# Side-chain replacements in an antibody Fv designed against a Filifactor DUF503 protein

The target is a DUF503 domain-containing protein from Filifactor, possibly a single domain of it: MKIGILEITLLLYEVNSLKEKRIILKSLIQKLKNRYNISISEISYNDVWKNAKIGIAAVSNSKSHLDSTLDHILDFIDTDGRMEMIDVKREVIL

The starting Fv, with heavy and light chains each numbered sequentially, is: VH: EVQLQQSGAELVKPGASVKLSCTASGFTFNGQSVHWVKQRPEQGLEWIGRINPNIGWIKYDPKFQGKATITADTSSNSAYLQLSSLTSEDTAVYYCSRRHGSIPMAYWGQGTLVTVSA VL: DIQMTQSPSSLSASLGGKVTITCKASQDIEGYYAWYQHKPGKGPRLLIHYDGSFKPGIPSRFSGSGSGRDYSFSISNLEPEDIATYYCLQYYDGITFGGGTKLEIK

The two are predicted to dock like this:
């Protein structure tokens, strides 16, 4: 069993309230869950108005499949564009 | 005002390489993806790829892997497109474009004409 | 890769008239689309993006709609400045442009 991990720090554009942040972040999380077989949640920066950190985990018996999945997640977030990725920590545990 | 200024036209020989530049003013590239787009004469637009300058994340269209190399230098507020092993199929106008929030390719440079001729 | 089939490839219309351009994606793109105007000697200009809203400063005579795989774009009250090539694109997975529609005004 191999495990892929992403920790992504995000800057949220054009949010003026915690409610707006929650709407945008929930939308992103739901779209990722719909596209990829992953576990995902917000894990930090709840007290910072325009920042979020999300944690993502995936499992597979194939390292190449995990790497592809993590690549596609990063591509999706970057293309979606409602949030700017400002830091990414990535690990595959073999 | 947000502006993307591209380098000047290039006349190059087959087999050579060329490096095009795109420099931003009125904003920084930090955290906003920069895209490169090709337009051959009387043909449509083709996406080459993008770079997120803040984290160094790069994606290429498969047709341009091995042909194109995209880089960025946040200190000079510039992005670059290098094209290698030039052929007549590389004769085109090349555009840089920058994301603005949720808007893909919101700002565009003026384009750089690359002409590959023996 | 996701294909964007844009039609028609060219249009000729009268001043004050209306035109409609369509774009069909090869799969559901969940609204991750945009429409661009491109004039010779200039970079493309964004007209509309994924939530269907127009960029500020875009005349109200431009309109767009669509969902799933099927998207349309219309210009009413055509003016000489509308002479351009128009492109759809998807950004659901990578970026793919439609083939373009060259608009001329007679």
């Amino acid at each position: 069993m191999k495990i892929g991990i992403l920790e992504i720090t995000l800057l949220l554009y054009e949010v003026n309230s915690l409610k707006e942040k929650r709407i945008i972040l929930k939308s992103l999380i739901q779209k990722l869950k719909n596209r990829y077989n992953i576990s995902i949640s917000e894990i930090s920066y709840n007290d910072v108005w325009k920042n979020a950190k999300i944690g993502i985990a995936a499992v597979s018996n194939s390292k190449s499949h995990l790497d592809s999945t993590l690549d596609h997640i990063l591509d999706f977030i970057d293309t979606d564009g409602r949030m700017e990725m400002i830091d990414v920590k990535r690990e595959v545990i073999l | 005002e947000v502006q993307l200024q591209q380098s000047g036209a290039e006349l190059v020989k087959p087999g050579a390489s060329v490096k095009l530049s795109c420099t931003a003013s009125g904003f920084t590239f930090n955290g906003q993806s920069v895209h490169w787009v090709k337009q051959r004469p009387e043909q449509g637009l083709e996406w080459i790829g993008r770079i997120n300058p803040n984290i160094g994340w790069i994606k290429y269209d498969p047709k341009f892997q091995g042909k194109a190399t995209i880089t960025a230098d946040t200190s000079s507020n510039s992005a670059y497109l290098q094209l290698s092993s030039l052929t007549s199929e590389d004769t085109a106008v090349y555009y840089c474009s920058r994301r603005h929030g949720s808007i893909p390719m919101a700002y565009w440079g003026q384009g750089t004409l690359v002409t590959v001729s023996a | 890769d996701i294909q964007m089939t844009q039609s028609p490839s060219s249009l000729s219309a009268s001043l004050g008239g209306k035109v409609t351009i369509t774009c069909k994606a090869s799969q559901d793109i969940e609204g991750y689309y945009a429409w661009y105007q491109h004039k010779p000697g200039k970079g493309p200009r964004l007209l509309i993006h994924y939530d269907g809203s127009f960029k500020p400063g875009i005349p109200s005579r431009f309109s767009g709609s669509g969902s799933g795989r099927d998207y349309s774009f219309s210009i009413s009250n055509l003016e000489p400045e509308d002479i351009a090539t128009y492109y759809c694109l998807q950004y659901y997975d990578g970026i793919t442009f439609g083939g373009g529609t060259k608009l001329e005004i007679k």

All structures and judgments of binding here come from computation, and none from experiment.

## Heavy K59→R

Heavy K59→R is predicted to be harmless, ranking about level with the starting design. In CDR-H2, the lysine lies against target D75 and forms a salt bridge with it, and the arginine does the same. Either long, positively charged side chain appears to suit this helical aspartate. Elsewhere, heavy Q32 and S102 stop packing against target Y13 and R82, respectively, and light E30 loses its salt bridge to target K31. The starting design remains the parent.

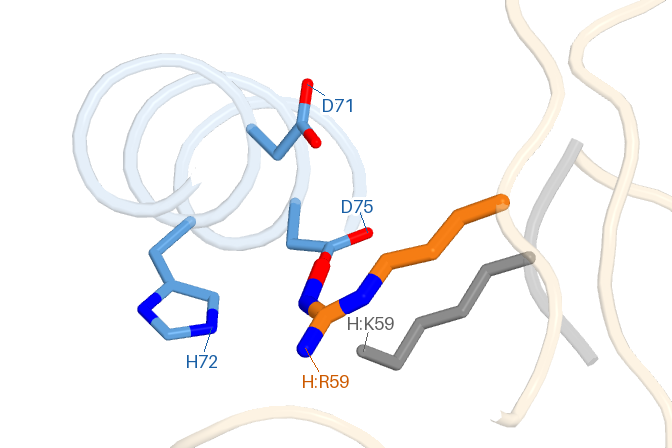
Heavy K59→R beside target D71, H72 and D75, with the old side chain in gray, the new one in orange and target residues in blue. Each close-up shows one of several predicted models, with close polar atoms joined by dashes; a bond that most other predictions lack is treated as absent in the text.

## Heavy I55→L

The variant with heavy I55→L ranks worse than the parent. This CDR-H2 isoleucine rests on M85, I86 and D87 in a strand of the target, whereas the leucine variant cannot be placed on the target with confidence. Leucine is just as large and similarly hydrophobic, but branches farther from the backbone. The fit may therefore depend on the shape of isoleucine, which is retained.

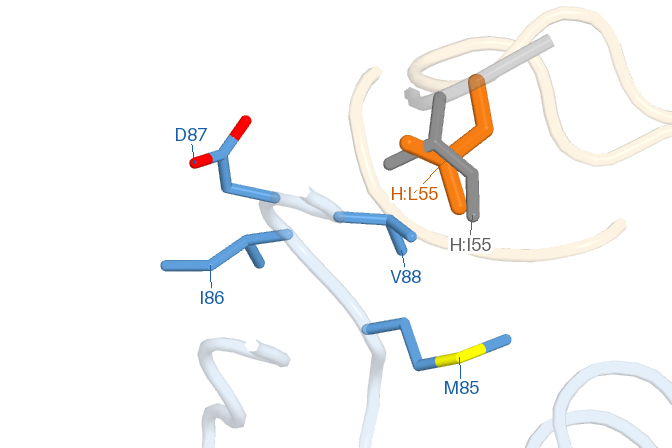
Heavy I55→L with target M85, I86, D87 and V88.

## Heavy Q32→R + R99→N

Together, heavy Q32→R + R99→N are predicted to destabilize the complex. In the parent, Q32 of CDR-H1 packs against and hydrogen-bonds to target Y13. R99 of CDR-H3 hydrogen-bonds to the backbone of target D78 and lies against G81. The variant has no reliable binding geometry, so its new contacts are unknown. Lengthening one polar side chain and shortening the other could disturb either site, and this comparison cannot separate the effects. Neither replacement is kept.

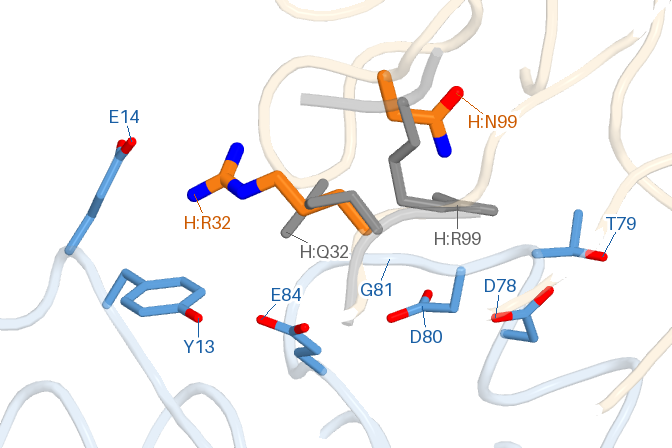
Heavy Q32→R + R99→N near target Y13, D78, G81 and E84.

## Heavy N52→G

Heavy N52→G comes out behind in the prediction. The CDR-H2 asparagine hydrogen-bonds to target D78, an aspartate also engaged by heavy S33 and R50. Glycine has no side chain to supply that bond and may also loosen the loop. Either effect could account for the variant's uncertain placement, and the parent keeps N52.

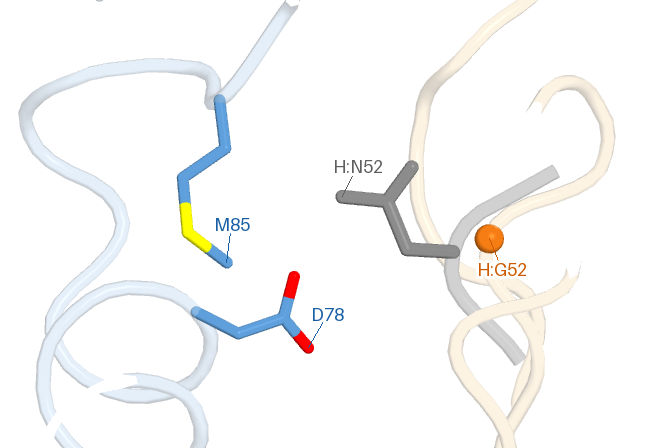
Heavy N52→G, superimposed on the parent's pose, with target D78 and M85.

## Heavy I55→Q + S102→R

With heavy I55→Q + S102→R, the design ranks far worse. I55 packs along target M85 to D87, while S102 in CDR-H3 makes a backbone-to-backbone hydrogen bond with target G81 and lies against R82. Glutamine puts a polar amide where a hydrophobic side chain sat, and arginine could bring positive charge close to R82. Both are plausible liabilities, but the variant yields no dependable model and neither can be singled out. The parent is unchanged.

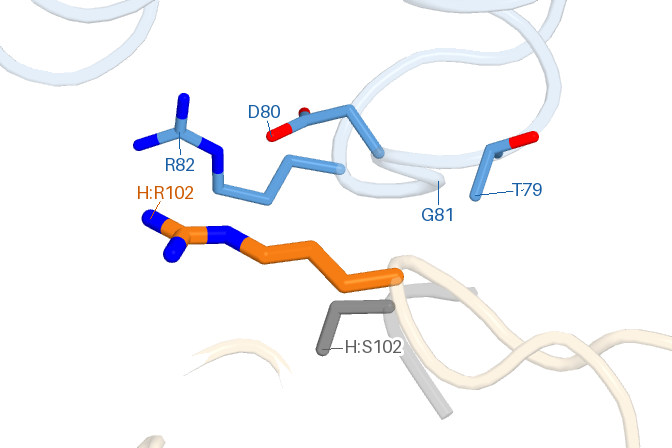
Heavy S102→R, superimposed on the parent's pose, with target T79, D80, G81 and R82.

## Heavy K59→Y

The replacement heavy K59→Y is predicted to be harmful. Tyrosine cannot reproduce the lysine's salt bridge to target D75, and how this variant would sit on the target is unresolved. Since arginine is tolerated here and a neutral aromatic ring is not, the position probably calls for a flexible, positively charged side chain. K59 stays.

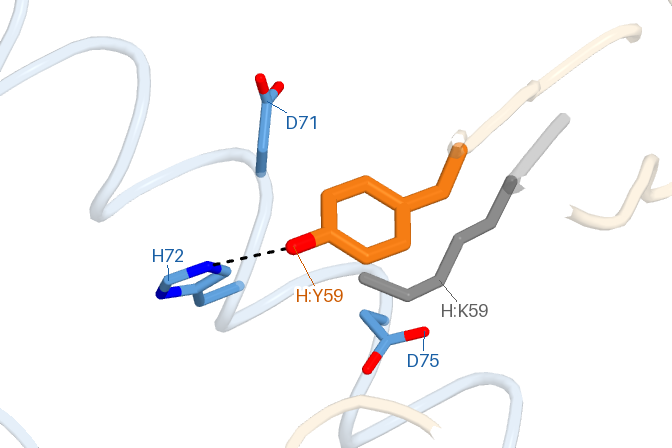
Heavy K59→Y beside target D71, H72 and D75.

## Heavy R50→K

Heavy R50→K is predicted to stabilize the complex greatly. The CDR-H2 arginine forms salt bridges with target D75 and D78, hydrogen-bonds to the D75 backbone and packs against D78. Lysine preserves only the salt bridges, but the surrounding interface rearranges. In CDR-L3, light D93 gains a hydrogen bond to target H72, although it also comes near the like-charged D75, and the backbone of light G94 hydrogen-bonds to D75. Meanwhile, heavy W57 gives up its hydrogen bond to D75, and heavy S102 loses its backbone bond to G81 and its packing on R82.

One interpretation is that the smaller charged group of lysine still satisfies the aspartates while letting the light chain settle against the target helix. This variant becomes the parent.

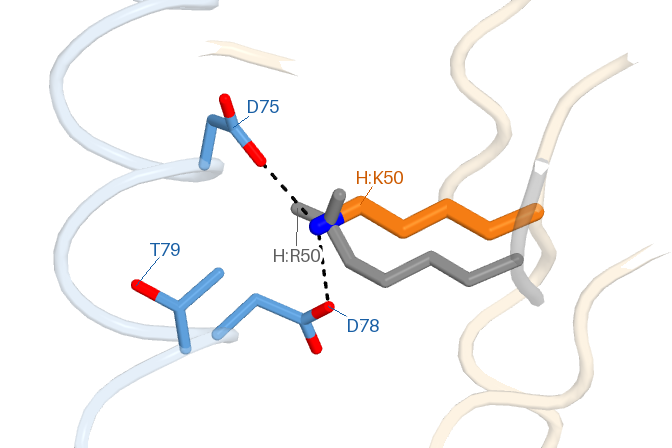
Heavy R50→K with target D75, D78 and T79.

## Light D93→N

Light D93→N falls far behind the new parent in the prediction. The aspartate hydrogen-bonds to target H72 while sitting close to D75, so a neutral amide might seem a way to relieve repulsion. In the model, however, asparagine loses H72 and only grazes target T79, and the backbone of heavy G31 loses its hydrogen bond to target E84. Changes so far apart suggest that the Fv shifts as a whole. The histidine contact may be worth more than the nearby like charge costs, and D93 is retained.

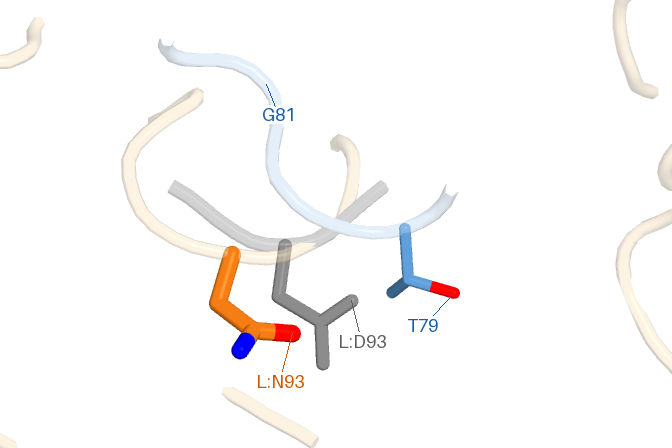
Light D93→N with target T79 and G81, the parent superimposed on the variant's pose.

## Heavy W57→L + G101→N

The pair heavy W57→L + G101→N is predicted to destabilize the complex severely. W57 in CDR-H2 spreads over target D71, L74, D75 and D78 and hydrogen-bonds to D71, while G101 in CDR-H3 only skims target G81. Leucine has neither the broad face nor the hydrogen-bond donor of the indole ring, and asparagine could crowd or reshape a loop built around glycine. With no trustworthy model of the variant, the loss cannot be assigned to either replacement. Both are discarded.

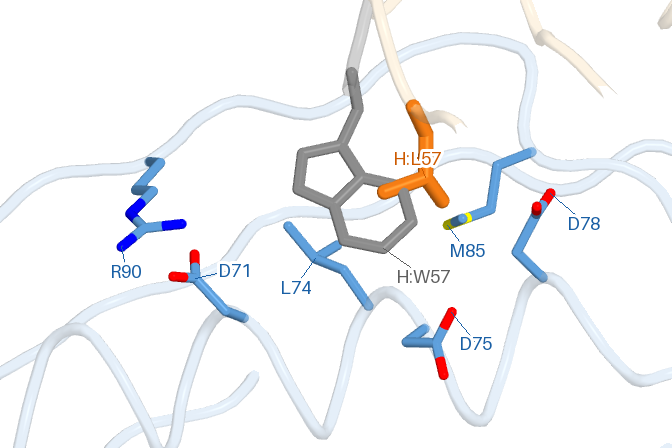
Heavy W57→L with target D71, L74, D75, D78, M85 and R90.

## Heavy N52→D

Heavy N52→D ranks far worse than the parent. Aspartate is nearly the same shape as asparagine, but it cannot normally donate the hydrogen bond to target D78 and would set one carboxylate against another. The variant's position on the target is uncertain. Taken with the glycine result, this suggests that a donor is needed here, and the asparagine stays.

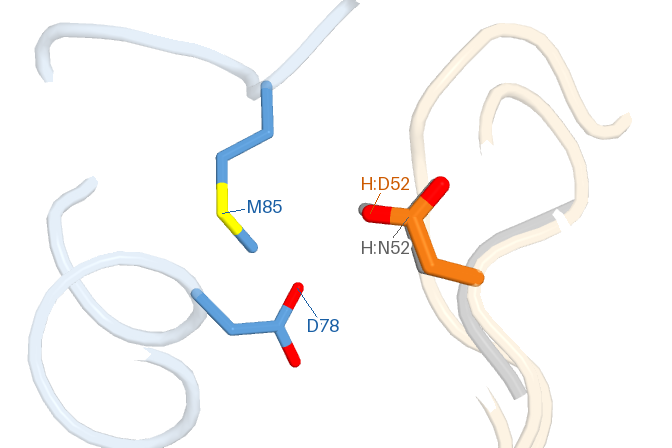
Heavy N52→D beside target D78 and M85.

## Heavy Q32→L

For heavy Q32→L, the predicted harm is large. Glutamine hydrogen-bonds to target Y13, whereas leucine makes only glancing contact with Y13 and E84. A nonpolar side chain thus seems to forfeit the bond without finding enough packing to compensate. The parent retains Q32.

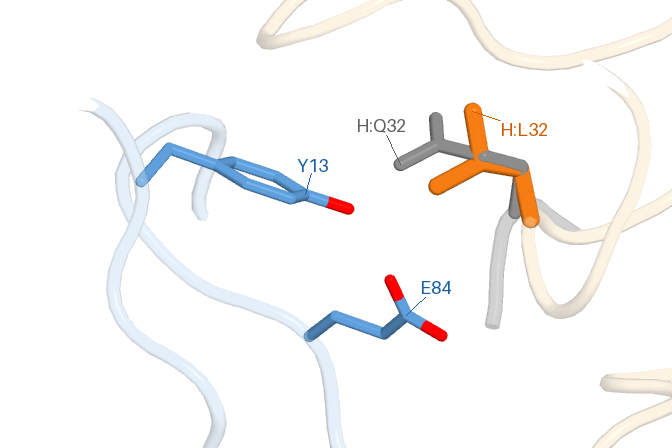
Heavy Q32→L with target Y13 and E84.

## Heavy S102→F

The heavy S102→F variant comes out ahead in the prediction. Since the lysine replacement at heavy position 50, this serine has had only marginal contact with target T79 and G81. Phenylalanine packs against G81 and R82. A glycine leaves the target backbone exposed, and an arginine offers both an aliphatic stem and a flat charged group, so this loop plausibly suits an aromatic ring. F102 joins K50 in the heavy chain of the new parent.

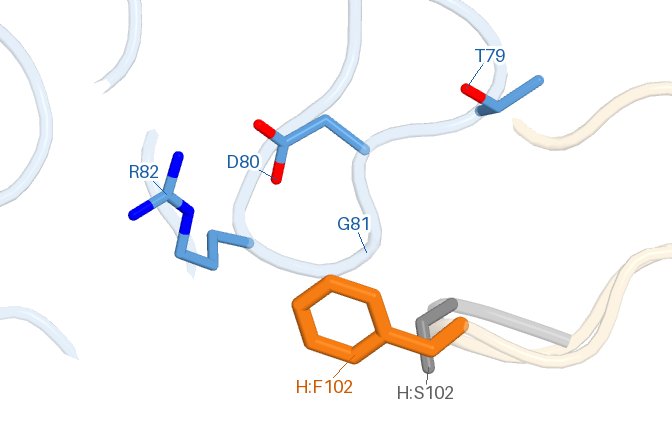
Heavy S102→F with target T79, D80, G81 and R82.

## Heavy I55→E

Heavy I55→E is predicted to be very harmful. In the current parent, isoleucine packs along target M85, I86, D87 and V88, but the glutamate variant has no well-defined placement. A carboxylate would be poorly accommodated on this largely nonpolar stretch and could be repelled by D87. Because even leucine ranks worse here, both shape and hydrophobicity probably matter. I55 is kept.

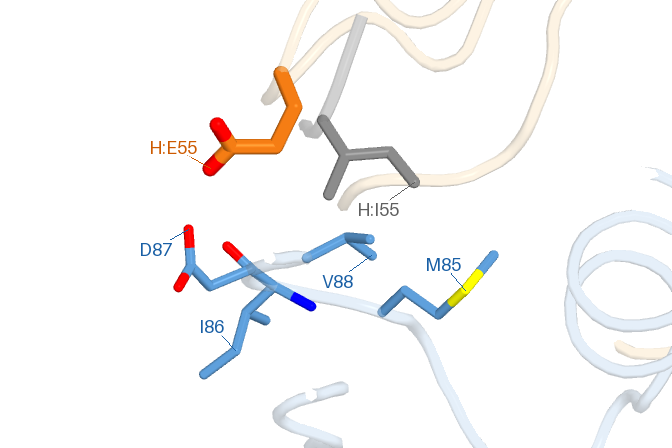
Heavy I55→E, superimposed on the parent's pose, with target M85, I86, D87 and V88.

## Heavy F102→Y

With heavy F102→Y, the design ranks worse. Tyrosine packs against target G81 and R82 just as phenylalanine does, so the contacts do not explain the difference. The added hydroxyl shows no hydrogen bond to the target and may carry a cost in desolvation or fit. Phenylalanine remains in the parent.

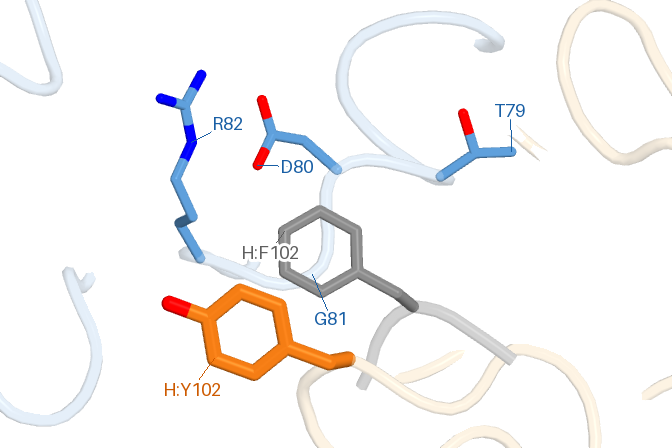
Heavy F102→Y with target T79, D80, G81 and R82.

## Heavy R99→N

On its own, heavy R99→N is predicted to destabilize the complex strongly. The arginine reaches the backbone of target D78 and D80 with hydrogen bonds, while asparagine keeps no consistent contact with the target. Heavy W57 also stops packing on D78, heavy F102 leaves R82, and light D93 loses its bond to H72. The long arginine appears to anchor the end of the target helix and so hold other contacts in register. This replacement may also have contributed to the poorer ranking of its earlier pairing with Q32→R, although that parent differed. R99 is retained.

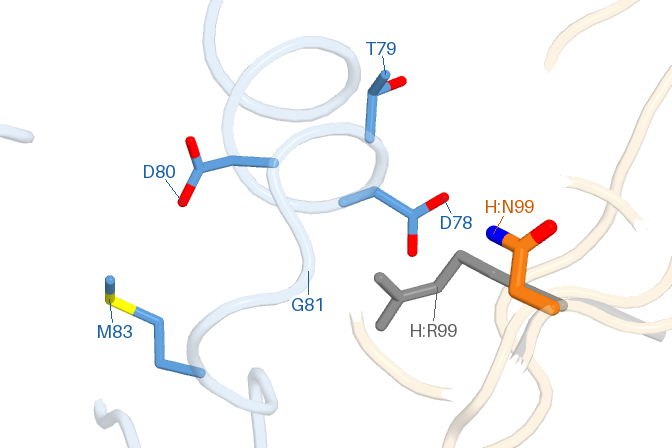
Heavy R99→N with target D78, T79, D80, G81 and M83.

## Heavy N30→T + N54→R

The combination heavy N30→T + N54→R is predicted to be helpful. In CDR-H1, N30 only brushes target E84, and threonine is similarly peripheral, lightly touching Y13 and E84. In CDR-H2, N54 hydrogen-bonds to E84 and the backbone of target M85, and arginine exchanges these bonds for a salt bridge with E84 and packing against I86. A charged tip on a long aliphatic stem suits this mix of acidic and nonpolar strand residues. The contacts change more at position 54, but neither replacement is examined alone, so the gain belongs to the pair. Both are carried forward.

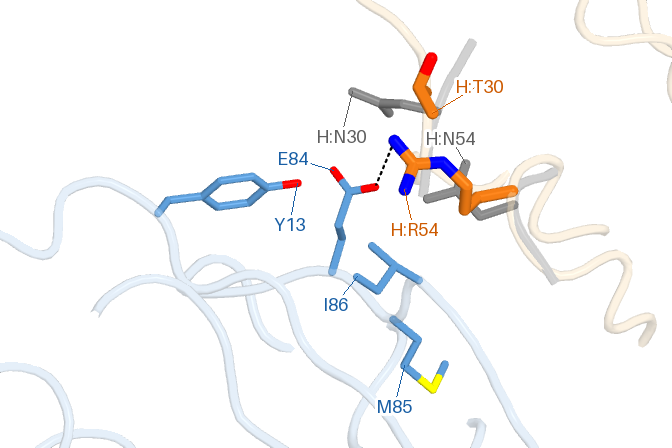
Heavy N30→T + N54→R with target Y13, E84, M85 and I86.

## The resulting design and the preferences of the target

The best design carries heavy N30→T + R50→K + N54→R + S102→F, with the light chain unchanged. It ranks far better than the starting Fv, and its interface is predicted with confidence.

Its sequence is: VH: EVQLQQSGAELVKPGASVKLSCTASGFTFTGQSVHWVKQRPEQGLEWIGKINPRIGWIKYDPKFQGKATITADTSSNSAYLQLSSLTSEDTAVYYCSRRHGFIPMAYWGQGTLVTVSA VL: DIQMTQSPSSLSASLGGKVTITCKASQDIEGYYAWYQHKPGKGPRLLIHYDGSFKPGIPSRFSGSGSGRDYSFSISNLEPEDIATYYCLQYYDGITFGGGTKLEIK

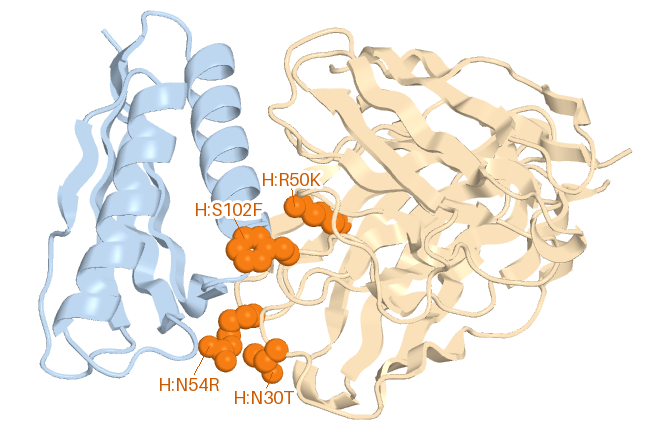
The final complex, with the target in pale blue, the Fv in pale orange and the side chains that differ from the start as orange spheres.

The predictions favor positive charges and hydrogen-bond donors around the acidic target helix bearing D71, D75 and D78. Heavy position 50 does best with lysine bridging D75 and D78, while heavy position 59 accepts lysine or arginine. Heavy N52 and S33 hydrogen-bond to D78, and the long heavy R99 reaches its backbone. Heavy W57 covers the helix face, although its contribution is not isolated. From the light chain, D93 is preferred for bonding to target H72, the G94 backbone meets D75, and E30 and Y92 contact target R35.

Beyond the helix, the models favor fitted packing with selected polar contacts: phenylalanine at heavy 102 against target D80 to R82, isoleucine at heavy 55 along M85 to V88, and glutamine at heavy 32 bonded to Y13. Arginine at heavy 54, opposite target E84 and I86, is favored in combination with heavy T30.

The predictions argue against acidic side chains at heavy 52 and 55, against removing the side chain at heavy 52 or shortening it at 99, and against giving up the charge at heavy 59 or the polarity at 32. Chemical similarity is an unreliable guide on this surface, since heavy I55→L, heavy F102→Y and light D93→N are all predicted to weaken the complex.